# Shaping a nanobody against a mycobacterial YbjN domain protein

The target, a YbjN domain-containing protein from Mycobacteriaceae: MATLADRLAAVLAEVLAVDSEPDGALTVRHDGTLASLRVVPIADDLELVSLTQILGWDLPLTMTLRQRAAEQADLSQLGTVTLVEKDAESADAMLRYNFPGTGLTDDALRTLVLLVLAKGVDIRGVLTG

The starting binder, a nanobody of 121 residues: QVQLVESGGGLVQAGGSLRLSCAASGFTISDSVLHWYRQAPGKEREWVAAIFGSRGSTHYADSVKGRFTISRDNAKNTVYLQMNSLKPEDTAVYYCNVYGLGGGDEEGNYWGQGTQVTVSS

Modelled complex:
């Protein structure tokens, strides 16, 4: 009878520092990045895990940053790299990945989240290096 | 409907302190990226500070490090900026900015109306 949200929190707590937020989201820390995971019901028996990983805060919005983000977005198979442009000179960078979670085993949930977070760390290195 | 209301601005002498608040309604700030920005007359808007997560990873512009502290109170759905050792160059309208991290009804990029801070020499 464990919910997907309970399963997700439990399996990630085995391998990551996890904070449970009052609204049900999970905040995780991985290798210098922060991510939010949330369970989103989209149909009566289908729930998504929505993952957003902050890759960088208020990065200088240069031509180099735009080019690297676009290249990483083209290459990524586990998530979408985006820049949230806040003004002409700054953006936050993030990795977003949504996947159906209801049918996954605990091992698959753990493995997939860890793979995505590791990819985000690599992408952060490209965007900020 | 989403609203952000800043308060706590005013006139203060150099060396003084103010605490700004940004109260949110229509969404929950606990899973949001929160920023403070400021804009002095005739200048471009300048980022000041950011916070994410309930235990908070905080980041500051070099010009305010050690003097300003961003914080949040999830029970009050409010983000704060404690400003100490204020200087005349801190004079500006201060804006809060919030965006959600996707995957829910709280997506979007929202700005408050601003609160004036004036630091006299």
């Amino acid at each position: 009878m464990a919910t997907l949200a309970d399963r997700l929190a439990a399996v990630l707590a085995e391998v990551l520092a996890v904070d449970s937020e009052p609204d049900g989201a999970l905040t995780v820390r991985h290798d210098g990045t922060l991510a939010s995971l949330r369970v989103v019901p989209i149909a009566d028996d289908l729930e998504l895990v929505s993952l957003t990983q902050i890759l960088g805060w208020d990065l200088p919005l240069t031509m180099t940053l735009r080019q690297r983000a676009a290249e990483q977005a083209d290459l990524s198979q586990l998530g979408t790299v985006t820049l949230v442009e806040k003004d002409a000179e700054s953006a936050d960078a993030m990795l977003r990945y949504n996947f159906p979670g209801t049918g996954l085993t605990d091992d698959a949930l753990r493995t997939l989240v860890l793979l995505v977070l590791a990819k985000g760390v690599d992408i952060r290195g490209v965007l900020t290096g | 409907q989403v609203q952000l209301v800043e308060s706590g601005g005013g006139l203060v002498q150099a060396g003084g302190s103010l605490r700004l608040s940004c109260a949110a309604s229509g969404f929950t700030i606990s899973d949001s990226v929160l920023h403070w920005y400021r804009q002095a007359p005739g200048k471009e808007r300048e980022w000041v500070a950011a916070i994410f997560g309930s235990r908070g990873s905080t980041h500051y512009a070099d010009s305010v490090k050690g003097r300003f502290t961003i914080s949040r109170d999830n029970a009050k759905n409010t983000v704060y900026l404690q400003m100490n050792s204020l200087k005349p160059e801190d004079t500006a309208v201060y804006y809060c900015n919030v965006y959600g991290l996707g995957g829910g009804d709280e997506e979007g990029n929202y700005w408050g109306q601003g609160t004036q801070v004036t630091v006299s020499s």

The site lay mostly on the target's strands. It mixed nonpolar side chains, such as Leu34, Val84 and Met94, with charged ones, such as Glu21, Arg38 and Asp92, and took in loop residues including Trp57 and Asp58. All structures and effects described here came from computation, not experiment.

Each step altered the best design so far, called the baseline. The first baseline could not be placed on the target with confidence. Numbering runs sequentially along each chain and follows no antibody scheme.

## CDR2, CDR3 and the target's strands

For the binder carrying Tyr99 to Gln in CDR3, predicted association was disfavored relative to the baseline. The change swapped an aromatic ring for a flexible amide. Neither version had a reliable pose, so contacts could not explain the difference, and Tyr99 stayed.

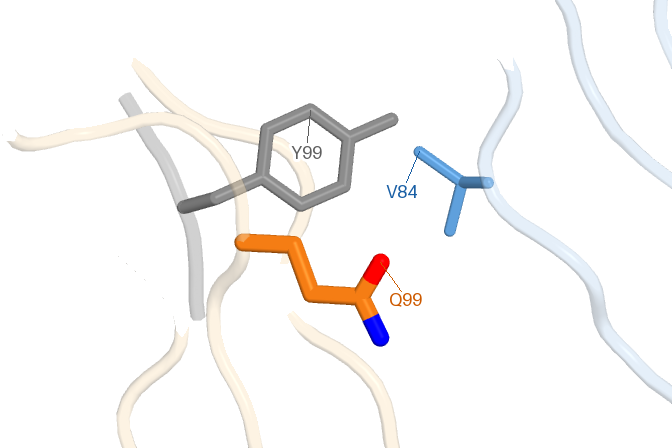
Tyr99 to Gln near target Val84, with the old binder laid onto the new pose and, as in every close-up, the old side chain gray, the new one orange and target residues blue. These views use one predicted model apiece and draw its polar contacts as dashes; a bond that most other predictions lack is treated as absent in the text.

When Phe52 to Leu was applied in CDR2, contact with the target was expected to strengthen. The binder now took up a defined pose, with Leu52 resting against target Leu34. A smaller, branched side chain may have fitted this nonpolar spot more easily than a rigid ring. This design became the baseline.

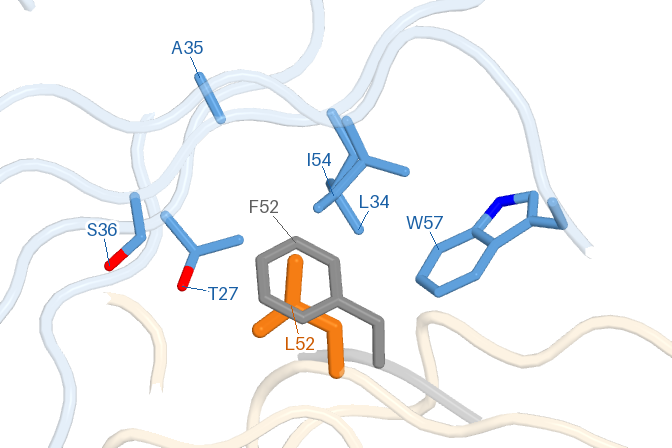
Phe52 to Leu, with target Leu34, Ala35, Ser36 and Ile54.

Gly53 to Arg in CDR2, paired with Gly102 to Ala in CDR3, gave much weaker predicted binding than the baseline. Gly53 had only grazed target Glu21 and Thr27, and Gly102 had brushed target Arg96. The variant had no dependable pose. Arginine might have been too long, or CDR3 might have needed glycine's flexibility, but the pair could not be separated. Both were dropped.

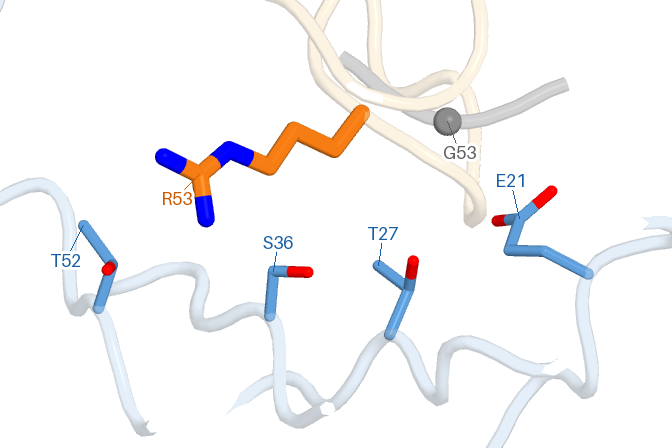
Gly53 to Arg, laid onto the earlier design's pose, with target Glu21, Thr27 and Ser36.

Relative to the baseline, Leu101 to Pro in CDR3 seemed in the model to strongly disfavor complex formation. Leu101 had leaned on target Thr52 and hydrogen-bonded to it through its own backbone. Proline lacks a backbone NH and restricts the chain's shape, either of which could have disrupted that pairing. The pose became uncertain, and leucine was retained.

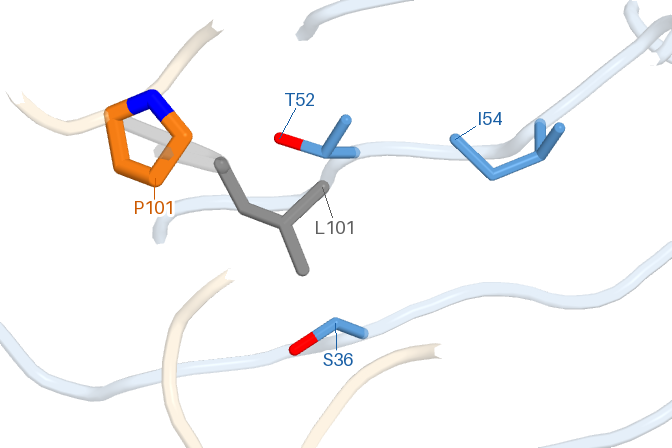
Leu101 to Pro, laid onto the earlier design's pose, with target Ser36, Thr52 and Ile54.

## Polar contacts at Arg38, Asp92 and Glu21

With Asp31 to Asn in CDR1 and Tyr99 to Lys in place, predicted binding fell sharply. Asp31 had formed a salt bridge with target Arg38. Tyr99 had lain against target Val84, Asp92 and Met94 while hydrogen-bonding to Asp92. Lysine could in principle pair with that aspartate, but it offers no flat ring to cover the nonpolar neighbors. No trustworthy pose remained, and the pair was discarded.

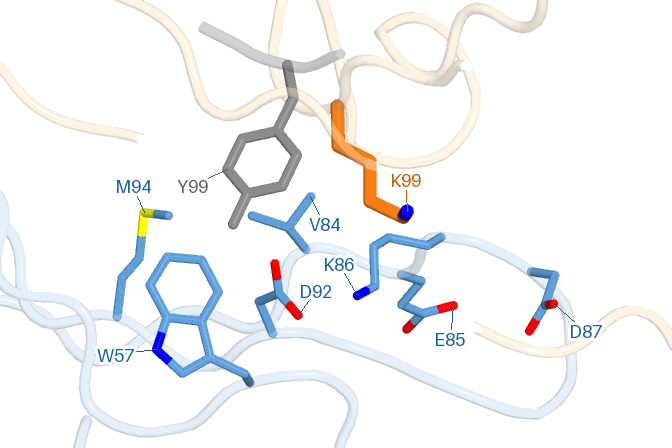
Tyr99 to Lys, laid onto the earlier design's pose, with target Val84, Asp92 and Met94.

Per the model, Asp31 to Tyr together with Tyr99 to Val probably impaired recognition severely. Again the binder could not be confidently placed. Position 31 lost the charge that had paired with target Arg38, while valine was short and had no polar group for target Asp92. Either loss could have mattered, and the baseline stood.

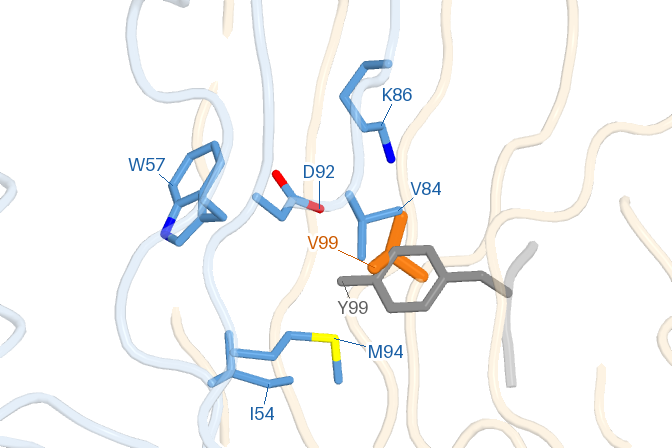
Tyr99 to Val, with target Val84, Asp92 and Met94.

For the binder carrying Ser54 to Ile in CDR2, computed association was less favorable than for the baseline. Ser54 had hydrogen-bonded to target Glu21 through both side chain and backbone. Isoleucine removed the hydroxyl and brought greasy bulk toward a carboxylate, a likely reason the pose lost definition. Serine was kept.

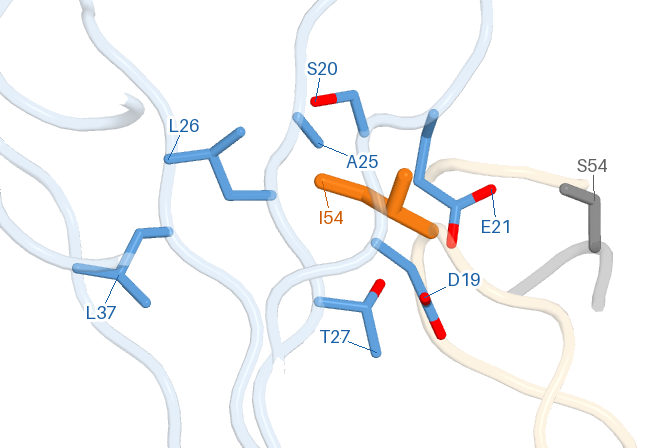
Ser54 to Ile, laid onto the earlier design's pose, with target Asp19, Glu21 and Thr27.

## Around Leu34, Trp57 and Val84

When Asp31 to Asn and the CDR2 change His59 to Val were applied, contact with the target was predicted to strengthen greatly. Asn31 stayed against target Arg38, with a hydrogen bond replacing the salt bridge. Val59 gave up histidine's hydrogen bond to target Trp57 but packed against both that ring and Leu34, while binder Leu52 reached target Ala35.

A more continuous nonpolar patch may have helped, though neither change was tested alone. Since Asn31 was tolerated here, Lys99 became the likelier cause of the earlier setback involving Asn31. Both changes entered the baseline.

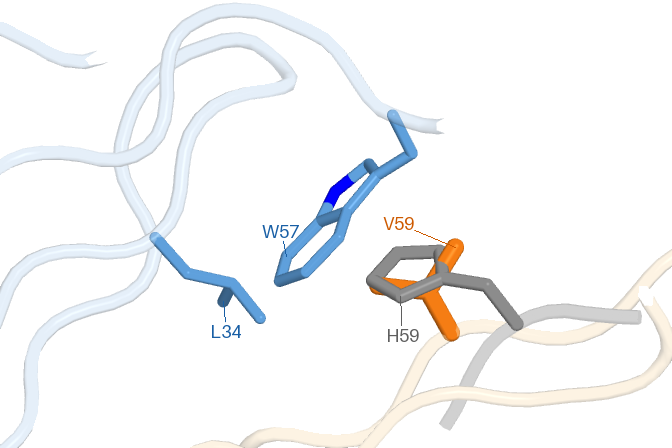
His59 to Val, with target Leu34 and Trp57.

Gly56 to Met in CDR2, combined with Tyr99 to Phe, gave weaker predicted binding than the baseline. Where glycine had made no lasting contact, Met56 touched target Ala17 and Asp19 and formed a backbone hydrogen bond to Arg29. Phe99 still covered target Val84 and Met94 but, lacking a hydroxyl, let go of Asp92.

Elsewhere, binder Asn97 bonded to target Lys86 and binder Glu107 paired with target Arg96, while binder Tyr37 lost its hydrogen bonds to target Asp58 and Lys86. The gains apparently did not repay the losses, and neither change was kept.

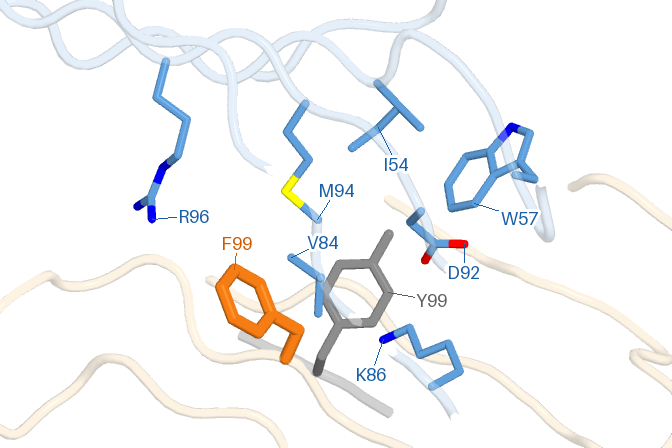
Tyr99 to Phe, with target Val84, Asp92 and Met94.

Relative to the baseline, Ser57 to Val in CDR2 seemed to disfavor the modelled complex. Valine kept serine's contact with target Leu34 and added Thr27, but binder Leu52 slipped off target Ala35. The branched side chain may have nudged the loop out of its better fit, so Ser57 remained.

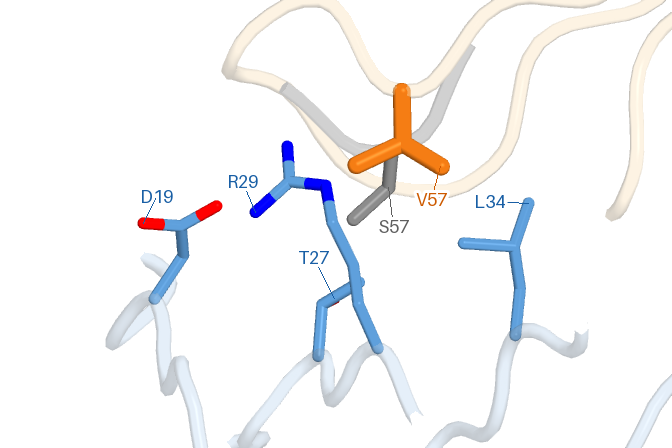
Ser57 to Val, with target Thr27, Arg29 and Leu34.

With Gly53 to His and the CDR3 change Asn97 to Trp in place, predicted binding rose. Both old residues had scarcely met the target. His53 now nestled against target Glu21, Ala25 and Ser36, hydrogen-bonding to the serine. Trp97 spread across target Val84, Glu85, Lys86 and Asp92, although binder Tyr37 lost its hydrogen bond to Lys86. The rings plausibly filled unused space, but their separate contributions were unknown. Both were carried forward.

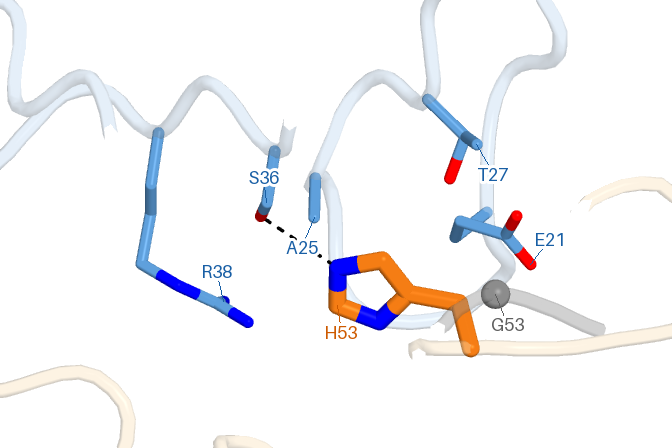
Gly53 to His, with target Glu21, Ala25 and Ser36.

## Around Thr52, Ser36 and Asp92

Per the model, Leu101 to Arg with Gly102 to Ser probably damaged recognition badly. Leu101 had packed against target Thr52, its backbone hydrogen-bonding to Thr52 and Arg96, and Gly102 had lightly touched Arg96. The variant had no convincing pose. Placing a positive charge near target Arg96, or stiffening the loop by removing glycine, could have unsettled this stretch. Both changes were set aside.

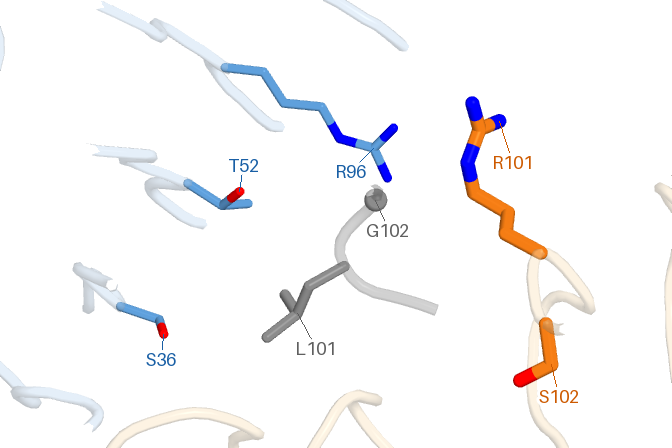
Leu101 to Arg and Gly102 to Ser, laid onto the earlier design's pose, with target Ser36, Thr52 and Arg96.

For the binder carrying His53 to Tyr and the CDR3 change Asn109 to Tyr, predicted association was heavily disfavored relative to the baseline. His53 had fitted among target Glu21, Ala25 and Ser36, whereas Asn109 had only skimmed target Val84 and Glu85. The pose was no longer reliable. Tyrosine may have been too long for histidine's niche, though position 109 could also have been responsible. The baseline was unchanged.

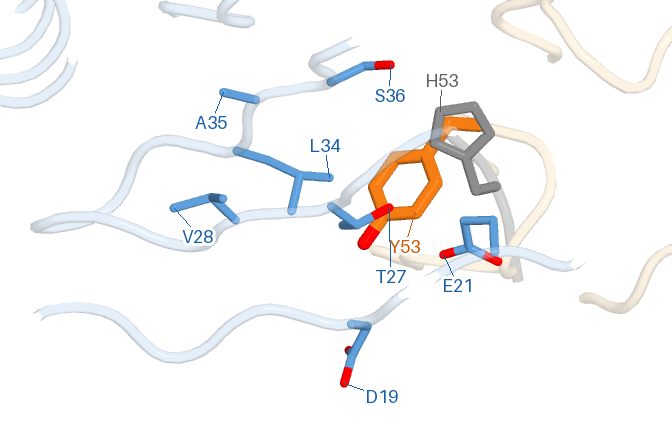
His53 to Tyr, laid onto the earlier design's pose, with target Glu21, Thr27 and Ser36.

When Leu52 to Tyr and Trp97 to Asn were applied, contact with the target was expected to weaken greatly. Tyr52 kept leucine's contacts with target Leu34 and Ser36, added Ala35 and Ile54, and hydrogen-bonded to the target backbone at Ser36 and Thr52. Binder Tyr37 bonded to target Lys86 and Ser90, and binder Arg45 paired with target Asp87.

However, Asn97 retained only Lys86 from tryptophan's broad footprint, and binder His53 left target Ala25. Lost packing may have outweighed the new polar bonds. The pair was not adopted.

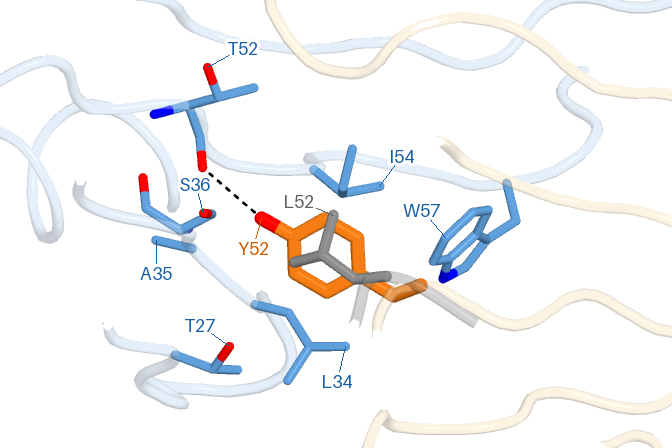
Leu52 to Tyr, with target Leu34, Ser36, Thr52 and Ile54.

His35 to Met in CDR1, with Gly100 to Tyr in CDR3, gave far weaker predicted binding than the baseline. His35 had rested on target Trp57 and hydrogen-bonded to Asp92. The binder now adopted a different pose, where Met35 merely grazed target Thr111 and Leu114. Position 100 made no stable contact before or after. Losing histidine's anchoring bond or reshaping CDR3 could explain the move, and both changes were left behind.

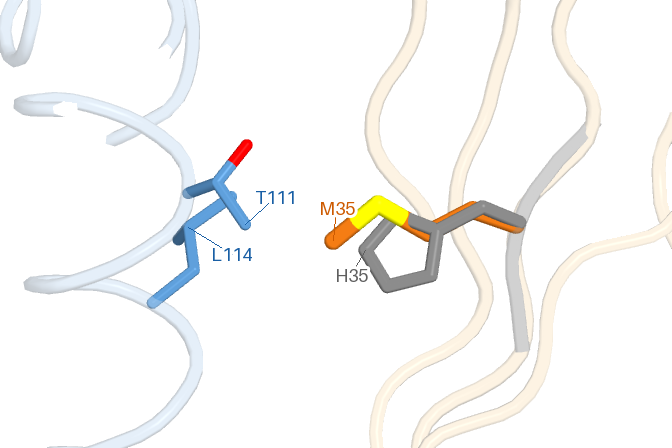
His35 to Met, with the old binder laid onto the new pose, near target Thr111 and Leu114.

Relative to the baseline, Leu52 to Trp with Tyr99 to His seemed in the model to markedly disfavor complex formation. Trp52 extended leucine's contacts to target Ala35, Ile54 and Trp57, and His99 kept tyrosine's partners, including the hydrogen bond to Asp92. Yet binder His53 lost target Ala25, Trp97 lost target Asp92, and Leu101 lost its backbone bond to target Arg96. A bulky ring at binder position 52 may have pried its neighbors away, although His99 could have contributed. Neither was kept.

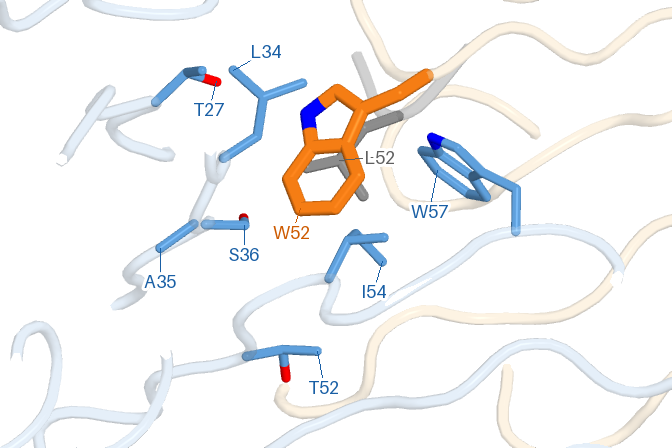
Leu52 to Trp, with target Leu34, Ser36, Ile54 and Trp57.

## The whole interface

The best design overall carried Asp31 to Asn, Phe52 to Leu, Gly53 to His, His59 to Val and Asn97 to Trp. It had a confidently modelled interface and far better predicted binding than the start.

Its sequence: QVQLVESGGGLVQAGGSLRLSCAASGFTISNSVLHWYRQAPGKEREWVAAILHSRGSTVYADSVKGRFTISRDNAKNTVYLQMNSLKPEDTAVYYCWVYGLGGGDEEGNYWGQGTQVTVSS

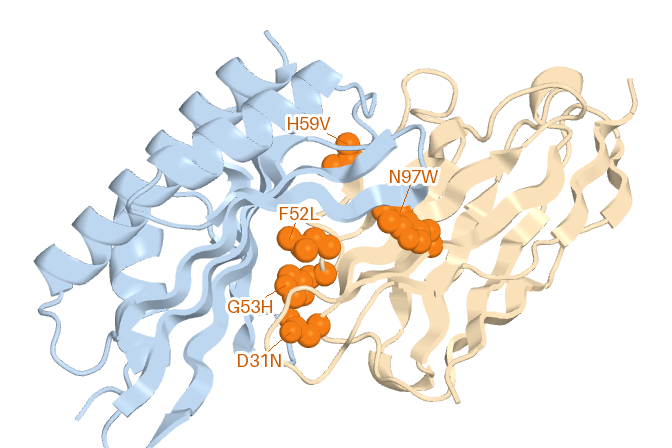
The final complex, with the target pale blue, the binder pale orange and side chains that differ from the start as orange spheres.

In CDR2, the predictions favored a medium aliphatic side chain, Leu52, against target Leu34, with a small Ser57 alongside. They favored a compact polar ring, His53, at target Ser36 and a hydroxyl, Ser54, at target Glu21. Target Trp57 was surrounded by binder Val33, His35, Trp47, Ala50 and Val59, while neutral Asn31 sufficed for target Arg38.

In CDR3, the predictions favored broad aromatic cover from Trp97 and Tyr99 over target Val84 and its neighbors, with Tyr99 and CDR1's His35 hydrogen-bonding to target Asp92. Leu101 supplied backbone bonds to target Thr52 and Arg96. From the framework, Tyr37 held target Asp58 and Trp111 held target Lys86.

The predictions argued against aromatics at binder position 52, branched nonpolar residues at 54 or 57, proline at 101 and replacing Tyr99. More tentatively, since those changes came in pairs, they favored keeping His35 and the glycines at 100 and 102. Above all, they favored side chains that filled space without displacing their neighbors' contacts.